# Reading a nanobody interface: mutations against an iron-sulfur cluster assembly protein

The target is an iron-sulfur cluster assembly protein from Methylobacteriaceae, possibly one domain of it. The binder is a nanobody (VHH).

Target: MAITRDHVLKALSTVTVDRGGTTLPGSGRLSQVVIDAGGRVMFSISIDPSEAERFEPVRREAEGRVLALPGVSSVLASLTSERPNAPGPGAPRQS

Starting nanobody: QVQLQESGGGLVQAGGSLRLSCAASGNISLFAIMGWYRQAPGKEREFVAAIDSGGSTMYADSVKGRFTISRDNAKNTVYLQMNSLKPEDTAVYYCASFFGDYWGQGTQVTVSS

Co-folded model of the target and the binder:
Amino acid sequence: MAITRDHVLKALSTVTVDRGGTTLPGSGRLSQVVIDAGGRVMFSISIDPSEAERFEPVRREAEGRVLALPGVSSVLASLTSERPNAPGPGAPRQS
Amino acid sequence: QVQLQESGGGLVQAGGSLRLSCAASGNISLFAIMGWYRQAPGKEREFVAAIDSGGSTMYADSVKGRFTISRDNAKNTVYLQMNSLKPEDTAVYYCASFFGDYWGQGTQVTVSS
């Protein structure tokens, strides 16, 4: 029984990130979801460092929703405090 | 440029231990899940362990209790402590950034019986 990215995204759509009901996938904060053949699922949630305490419950809820899916053996959901590869002063554009 | 350098591989007897290191350049290890895959001859590449910037970890079932992943964010370095090694752990071990799609060149681990 193979878990798919669509299954994971659907489960994550039940997780909201604000009082307006913005879903985690709809928030622009969710990384690509990595799934391997053993049912291991990994993803990250982009936040500003000042948001870390507010988003820990979101991370925990997201982890739990995906872990509950059939075919998932373990989940690593992480908060990342960044804009990966954001252009710095010396980087004229992103690729 | 992004650079991942593995070290610590080698030949070890069954029951022995090795510690692999992966030094990363750039900002990749501060913002990403990093970890290890391995590939034995004739087999598909297999997940071993992952760790995020906050220290949360994930392990393949075949290595739980024997391997420990850790990281030093100040040095952008990830470590894999491998204990109670078995011949089935023989493989090339690759350090990886899971979302930036960066891989090291691999380090050979050979466990003799």
């Amino acid at each position: 029984m193979a878990i798919t990215r669509d299954h994971v995204l659907k489960a994550l759509s039940t997780v909201t990130v604000d009082r307006g009901g913005t879903t985690l996938p709809g928030s622009g904060r969710l990384s690509q979801v990595v799934i391997d053949a053993g049912g291991r699922v990994m993803f990250s949630i982009s936040i500003d460092p000042s948001e870390a305490e507010r988003f820990e419950p979101v991370r925990r809820e997201a982890e739990g929703r995906v872990l509950a899916l059939p075919g998932v053996s373990s989940v690593l959901a992480s908060l990342t405090s960044e804009r990966p590869n954001a252009p710095g002063p010396g980087a004229p554009r992103q690729s | 440029q992004v650079q991942l350098q593995e070290s610590g591989g080698g030949l070890v007897q069954a029951g022995g231990s090795l510690r692999l290191s992966c030094a990363a350049s750039g900002n990749i290890s501060l913002f990403a899940i990093m970890g290890w895959y391995r590939q034995a001859p004739g087999k598909e590449r297999e997940f071993v362990a992952a760790i995020d910037s906050g220290g949360s970890t994930m392990y393949a079932d075949s290595v739980k209790g024997r391997f420990t992943i850790s990281r030093d964010n100040a040095k952008n370095t990830v470590y894999l402590q491998m204990n109670s090694l078995k011949p089935e752990d023989t493989a090339v071990y690759y350090c990886a950034s899971f979302f930036g799609d960066y891989w090291g060149q691999g380090t050979q681990v050979t466990v003799s019986s």

Residues in both chains are numbered sequentially along the sequences shown, so binder numbers do not follow an antibody numbering scheme.

## The site

The nanobody was modelled against strands of the target that carry V34, R40, M42, F43, S44 and the stretch from S74 to T80. Nonpolar side chains such as M42, V75 and L76 sit there beside serines and a threonine. Charge lies close by: R40 in a strand, E56 and R59 in a helix, and E82 in a loop.

In the starting design, I33 of the binder's CDR1 rested against target M42 and L76. M58, in CDR2, covered R40, M42, S74, V75 and L76, while D52, also in CDR2, lay against S78. F47, in the framework, met R40 and M42. In CDR3, F98 touched M42 and F99 touched S31.

The structures and binding effects described here are all computed predictions, not experimental findings. At each step, mutations were made in the best design so far, called the parent sequence.

## Step 1: A50G + M58L

A50G + M58L was predicted to disfavor complex formation, so the parent sequence was kept. Both positions are in CDR2. A50 had made only light contact with target M42 and L76, whereas M58 had packed across R40, M42, S74, V75 and L76. The variant's placement was too uncertain to say what G50 or L58 touched. Both mutations trimmed nonpolar side chains, which may have thinned the packing, but their effects cannot be separated.

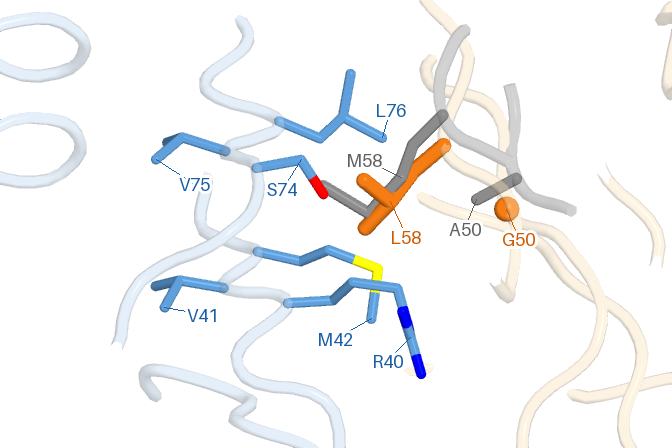
Close-up of M58L and A50G, with the old side chains in gray, the new ones in orange and target residues R40, V41, M42, S74, V75 and L76 in blue. These views use one predicted model apiece and draw its polar contacts as dashes; only those that persist from model to model count as bonds in the text.

## Step 2: I33G

I33G and its predicted consequence for complex formation with the target: a loss. The parent sequence stayed as it was. I33, in CDR1, had packed on target M42 and L76. No reliable contacts could be assigned to G33. Glycine has no side chain to fill the space, so lost nonpolar packing is the likely reason.

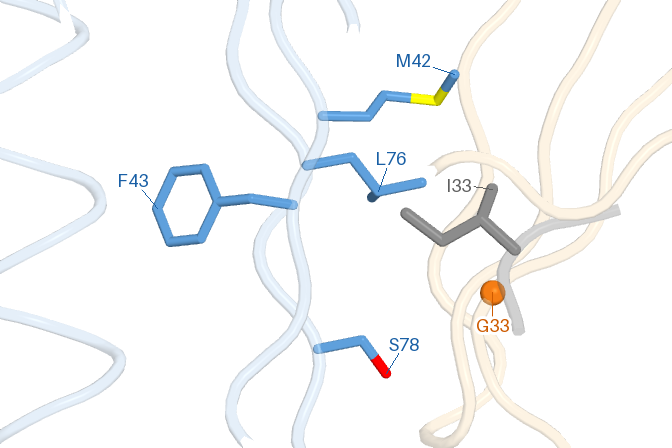
Close-up of I33G with target residues M42, F43, L76 and S78.

## Step 3: I33Y

Seemingly, the I33Y variant's predicted affinity for the target was lower than that of the parent sequence, which was therefore retained. The mutation replaced the same isoleucine, with its packing on M42 and L76, by a larger aromatic residue. The model did not settle on a trustworthy position for Y33. Its extra bulk and polar hydroxyl may have suited this nonpolar spot poorly.

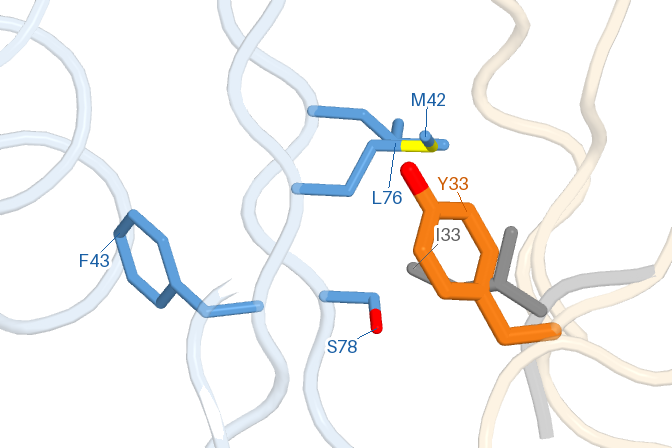
Close-up of I33Y, the variant laid onto the earlier design's pose, with target residues M42, F43, L76 and S78.

## Step 4: F31I + F99D

F31I + F99D was predicted to leave complex formation about unaffected, and the parent sequence was not replaced. F31, in CDR1, had no steady target contact, and neither did I31. In CDR3, F99 had packed on target S31; D99 instead made a backbone hydrogen bond to Q32 and a hydrogen bond to S44. The binder's pose also shifted. Polar contacts perhaps made up for the lost aromatic packing.

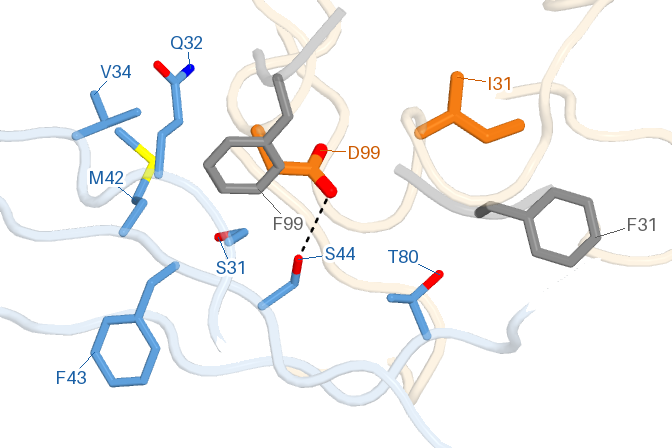
Close-up of F99D and F31I with target residues S31, Q32, V34, M42, F43, S44 and T80.

## Step 5: D52L + T57V + F99Q

D52L + T57V + F99Q and their predicted consequence for complex formation with the target: a loss. None of the three was carried forward. D52 had packed on target S78 and F99 on S31, while T57, in CDR2, had no steady contact. The new contacts could not be read with confidence. Replacing charged D52 with nonpolar leucine beside a serine may have hurt, but the step does not isolate it.

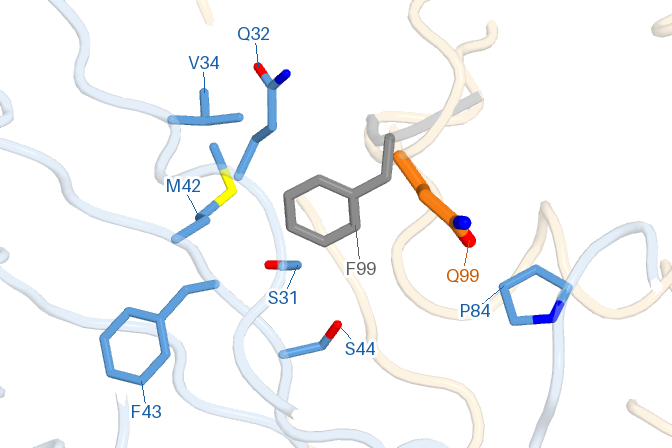
Close-up of F99Q, the variant laid onto the earlier design's pose, with target residues S31, Q32, V34, M42, F43, S44 and P84.

## Step 6: S53V + M58E

Seemingly, the S53V + M58E variant's predicted affinity for the target was lower than that of the parent sequence, which remained in place. S53, in CDR2, had only brushed target L79, while M58 had its broad packing around M42, V75 and L76. Neither new side chain was placed dependably. A negative charge at 58 would be expected to sit badly among nonpolar neighbors, though S53V may have contributed.

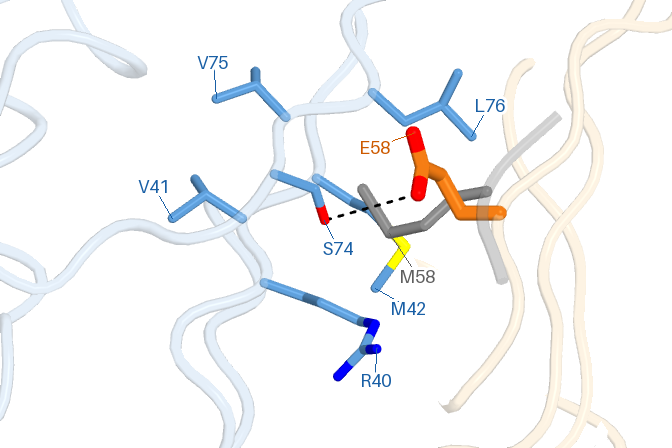
Close-up of M58E with target residues R40, V41, M42, S74, V75 and L76.

## Step 7: F31H + I33K + T57F

F31H + I33K + T57F was predicted to disfavor complex formation strongly, and the parent sequence was kept. F31 and T57 had no steady target contacts to lose; I33 had packed on M42 and L76. The variant's own contacts remained unclear. Lysine's charge in place of nonpolar isoleucine is a plausible cause, although the three mutations were tested only together.

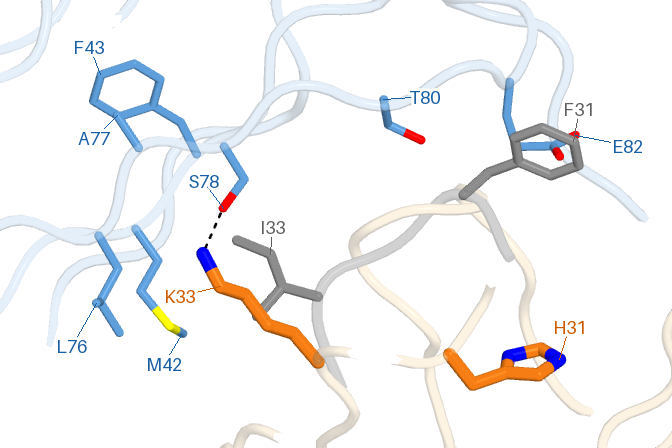
Close-up of I33K and F31H with target residues M42, F43, L76, A77, S78, T80 and E82.

## Step 8: F31G + M58N

F31G + M58N and their predicted consequence for complex formation with the target: a loss. The parent sequence carried on unchanged. F31 had no steady contact, while M58 had packed on R40, M42, S74, V75 and L76. Nothing firm could be said about where G31 and N58 lay. Asparagine is shorter and more polar than methionine, which would be expected to weaken that packing, but the pair was not separated.

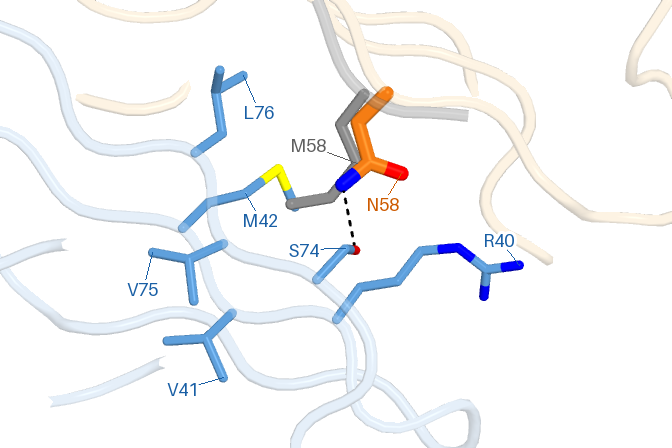
Close-up of M58N with target residues R40, V41, M42, S74, V75 and L76.

## Step 9: F31Y + S53A + S56G

Seemingly, the F31Y + S53A + S56G variant's predicted affinity for the target was lower than that of the parent sequence, so all three mutations were dropped. The old contacts were slight: S53 grazed target L79, S56 (also in CDR2) grazed L76, and F31 had none that was steady. With the new pose uncertain, these contacts do not explain the loss.

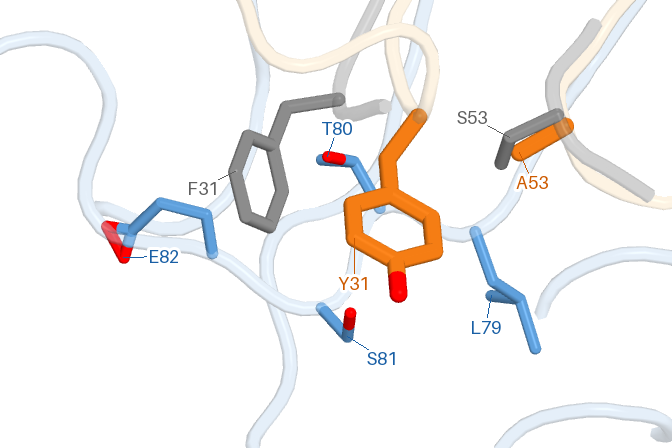
Close-up of F31Y and S53A, the variant laid onto the earlier design's pose, with target residues L79, T80, S81 and E82.

## Step 10: A50M

A50M was predicted to disfavor complex formation, and the parent sequence stayed. A50 had lightly touched target M42 and L76. No dependable contacts were available for M50. Because this mutation was tested alone, the loss belongs to it. Methionine is nonpolar but much larger than alanine, so crowding is a reasonable inference.

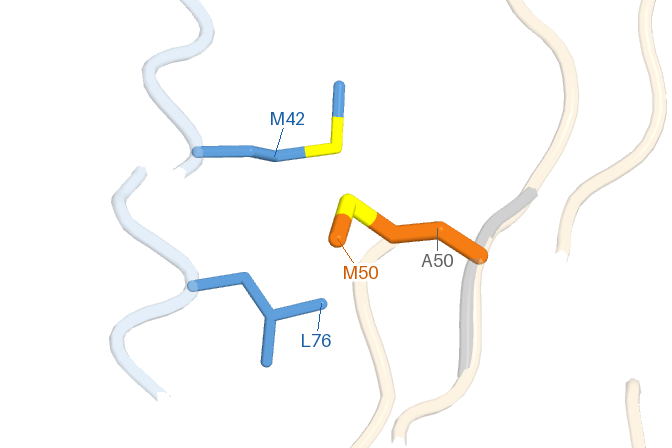
Close-up of A50M, the variant laid onto the earlier design's pose, with target residues M42 and L76.

## Step 11: M58Y

M58Y and its predicted consequence for complex formation with the target: a loss. M58 was therefore kept. It had packed on R40, M42, S74, V75 and L76; the position of Y58 could not be trusted. Here the change at 58 stood alone. Tyrosine is large, but it is rigid and carries a polar hydroxyl, and may not have followed this surface as flexible methionine did.

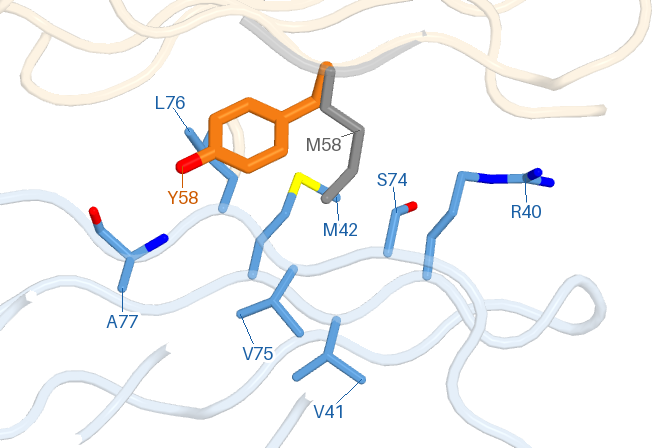
Close-up of M58Y, the variant laid onto the earlier design's pose, with target residues R40, V41, M42, S74, V75, L76 and A77.

## Step 12: F98V

Seemingly, the F98V variant's predicted affinity for the target was higher than that of the parent sequence, and F98V was carried forward. In CDR3, F98 had packed on target M42; V98 packed on both V34 and M42. Neighboring F99 gained a backbone hydrogen bond to Q32 and packing on M42. The smaller nonpolar side chain probably fitted better beside V34 and M42.

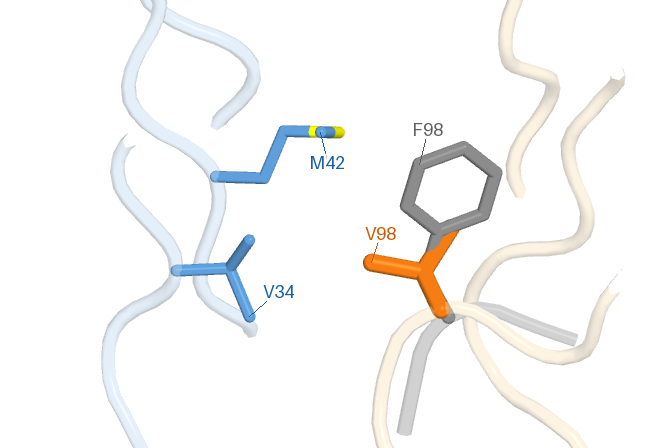
Close-up of F98V with target residues V34 and M42.

## Step 13: L30S

L30S was predicted to leave complex formation about unaffected, so the parent sequence, now carrying F98V, was kept. L30, in CDR1, had made a backbone hydrogen bond to target E82; S30 made one to T80 instead. Elsewhere, W103 of the binder came to pack on P92. Since residue 30 bonded through its backbone in both cases, its side chain may have mattered little.

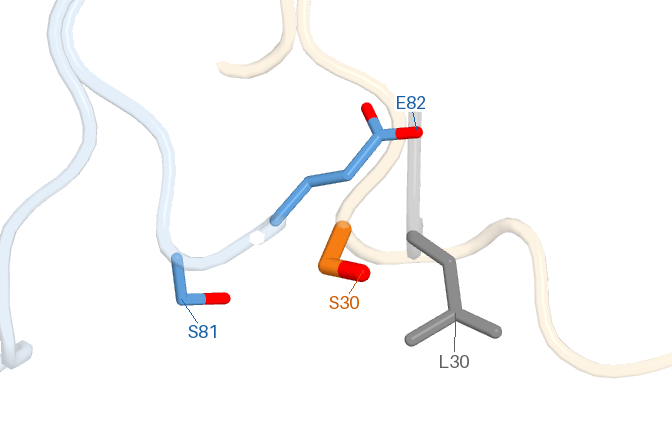
Close-up of L30S, the old binder laid onto the new pose, with target residues S81 and E82.

## Step 14: A32P + S56R

A32P + S56R and their predicted consequence for complex formation with the target: a gain. Both joined the parent sequence. In CDR1, A32 had packed on target T80 and made a backbone hydrogen bond to E82; P32 kept the packing but not the bond. In CDR2, S56 had barely met L76, whereas R56 packed on L76 and R59 and formed a salt bridge with the target's E56, despite lying near the like charge of R59. That salt bridge may account for the gain, though the mutations were not tested apart.

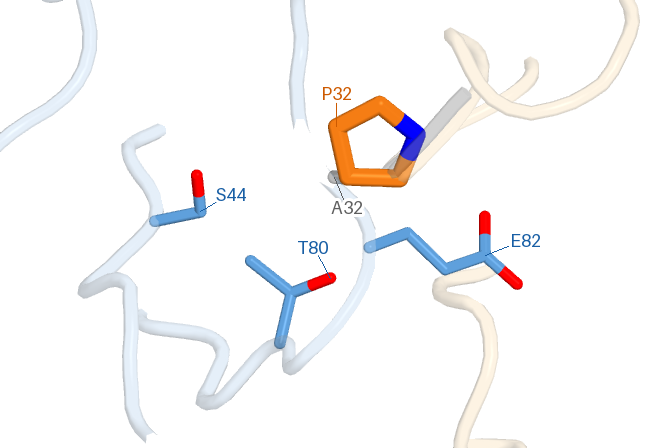
Close-up of A32P with target residues S44, T80 and E82.

## Step 15: L30G + M58Q

Seemingly, the L30G + M58Q variant's predicted affinity for the target was far lower than that of the parent sequence, which was left unaltered. L30 had no steady contact in this parent, and G30 only skimmed E82. Q58 kept packing on L76 and its side chain hydrogen-bonded to the backbone of V75, but M58's packing on R40, M42 and S74 was gone. P32 gained packing on S44. One polar bond probably did not repay the lost nonpolar cover, although L30G was also present.

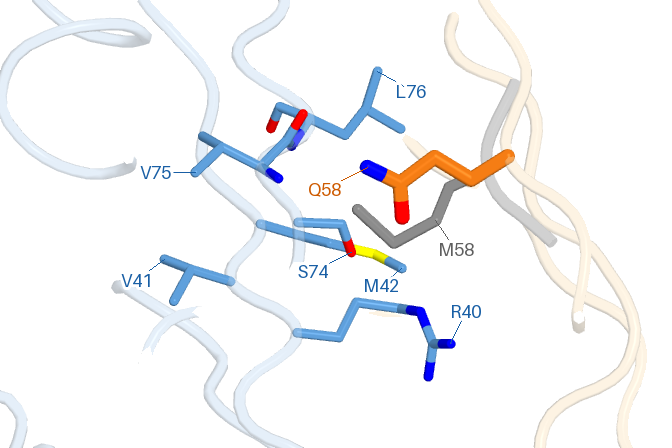
Close-up of M58Q with target residues R40, V41, M42, S74, V75 and L76.

## Step 16: I33R

I33R was predicted to disfavor complex formation strongly, and I33 was retained. I33 had packed on M42, L76 and S78. R33 packed on M42, F43 and L76, and its side chain hydrogen-bonded to S44 and to the backbone of F43. Meanwhile V98 lost its packing on V34, and F99 lost its backbone hydrogen bond to Q32 and its packing there. Burying a positive charge among nonpolar residues may have cost more than the new bonds returned.

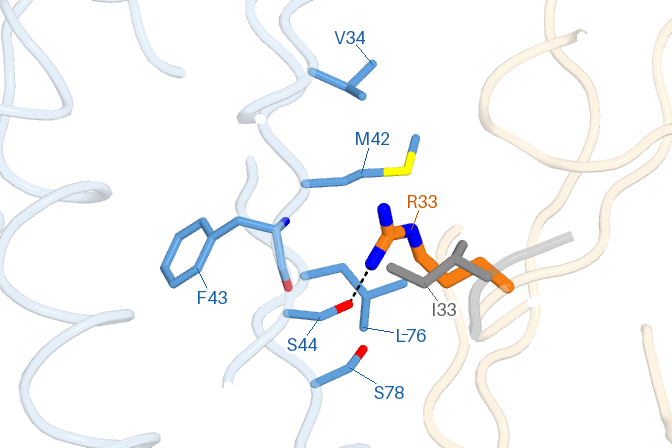
Close-up of I33R with target residues V34, M42, F43, S44, L76 and S78.

## Step 17: D52E + S53N

D52E + S53N and their predicted consequence for complex formation with the target: a gain. Both were carried forward. D52 had packed on and hydrogen-bonded to S78; E52 kept both contacts and added packing on L76. S53 had lightly touched L79 and T80, and N53 did the same with S78 and T80. P32 gained packing on S44, while R56 lost its packing on L76. Glutamate's extra length, with the charge unchanged, may have helped, but S53N came with it.

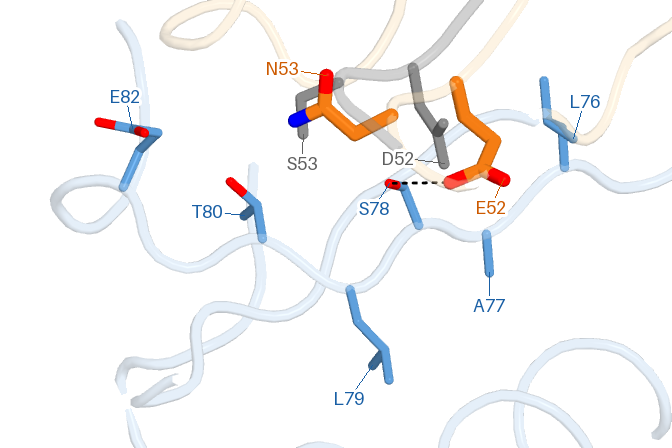
Close-up of D52E and S53N with target residues L76, A77, S78, L79, T80 and E82.

## Step 18: R56L + F99D

Seemingly, the R56L + F99D variant's predicted affinity for the target was far lower than that of the parent sequence, so R56 and F99 both stayed. R56 had held its salt bridge with the target's E56 and packed on R59. F99 had a backbone hydrogen bond to Q32 and packed on Q32, V34, M42, F43 and S44. The replacements had no trustworthy placement. Uncharged leucine cannot form the salt bridge, a likely part of the loss, but F99D changed as well.

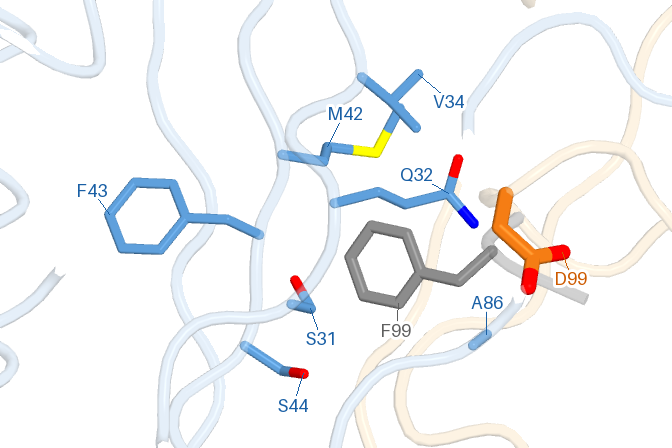
Close-up of F99D, the variant laid onto the earlier design's pose, with target residues S31, Q32, V34, M42, F43, S44 and A86.

## Step 19: G54A + F99D + D101R

G54A + F99D + D101R was predicted to favor complex formation, and all three entered the parent sequence. Neither G54 nor A54, in CDR2, had a steady contact. F99 gave up its backbone bond to Q32 and its wide packing, leaving D99 just touching V34. D101, in CDR3, had no steady contact, and R101 lightly touched N85. I33 gained packing on F43 and lost it on L76. These contacts do not explain the gain, since more packing was lost than won.

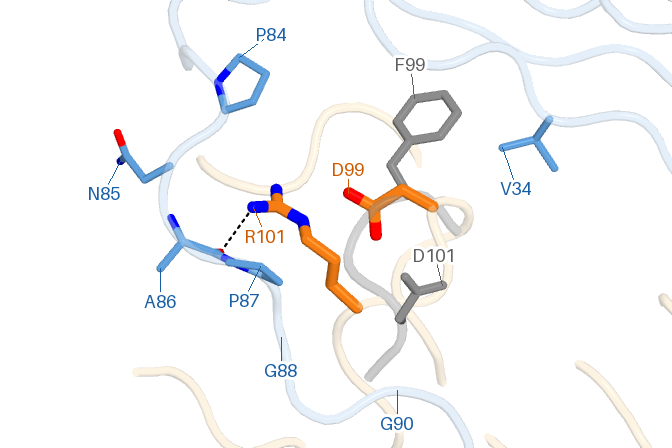
Close-up of F99D and D101R with target residues V34, P84, N85, A86, P87, G88 and G90.

## The final design

The best design was the one reached with G54A + F99D + D101R. It also carried A32P, D52E, S53N, S56R and F98V, and its predicted affinity was far higher than that of the starting nanobody.

Final nanobody: QVQLQESGGGLVQAGGSLRLSCAASGNISLFPIMGWYRQAPGKEREFVAAIENAGRTMYADSVKGRFTISRDNAKNTVYLQMNSLKPEDTAVYYCASVDGRYWGQGTQVTVSS

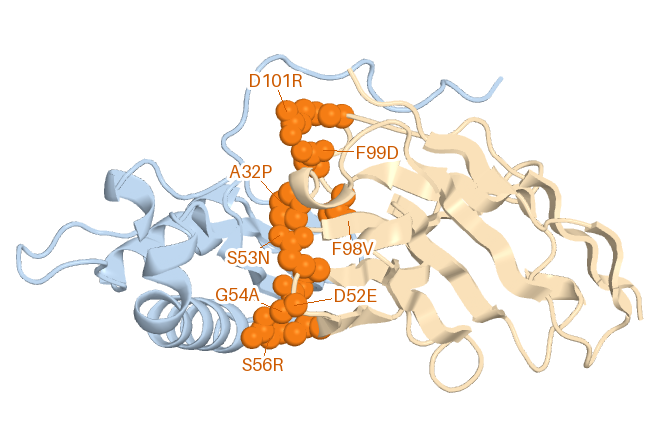
The whole final complex, with the target in pale blue, the binder in pale orange and the side chains that differ from the start as orange spheres.

## What this target wants from a binder

The predictions favored a nonpolar center with well-placed charge around it. Binder position 33 wanted isoleucine, facing M42 and its neighbors: glycine, tyrosine and arginine each lost when tested alone, and lysine lost heavily in a combination. Position 58 wanted methionine, lying over R40, M42, S74, V75 and L76. Tyrosine lost there on its own, and leucine, glutamate, asparagine and glutamine all lost alongside other mutations. Position 50 was best left as small alanine; methionine lost alone, and glycine lost in a pair. At 98, compact valine beside V34 and M42 was favored over phenylalanine.

Around that center, the predictions favored an acidic residue at 52 to meet S78, with glutamate in the best design, and arginine at 56 to pair with the target's E56. Support for both is less direct, because those mutations never stood alone. Proline at 32, packing on S44 and T80, carries the same doubt.

Position 99 depended on its surroundings. Aspartate there was neutral in one combination, part of a large loss in another and part of a gain in a third, so it is best judged together with its partners. Positions 30 and 31 gave no clear preference.

What to avoid, on these predictions, is charge or added bulk at 33, any of the tested replacements for methionine at 58, and a large side chain at 50. A new hydrogen bond was no guarantee either: arginine at 33 and glutamine at 58 both made them, and both variants still fell far behind.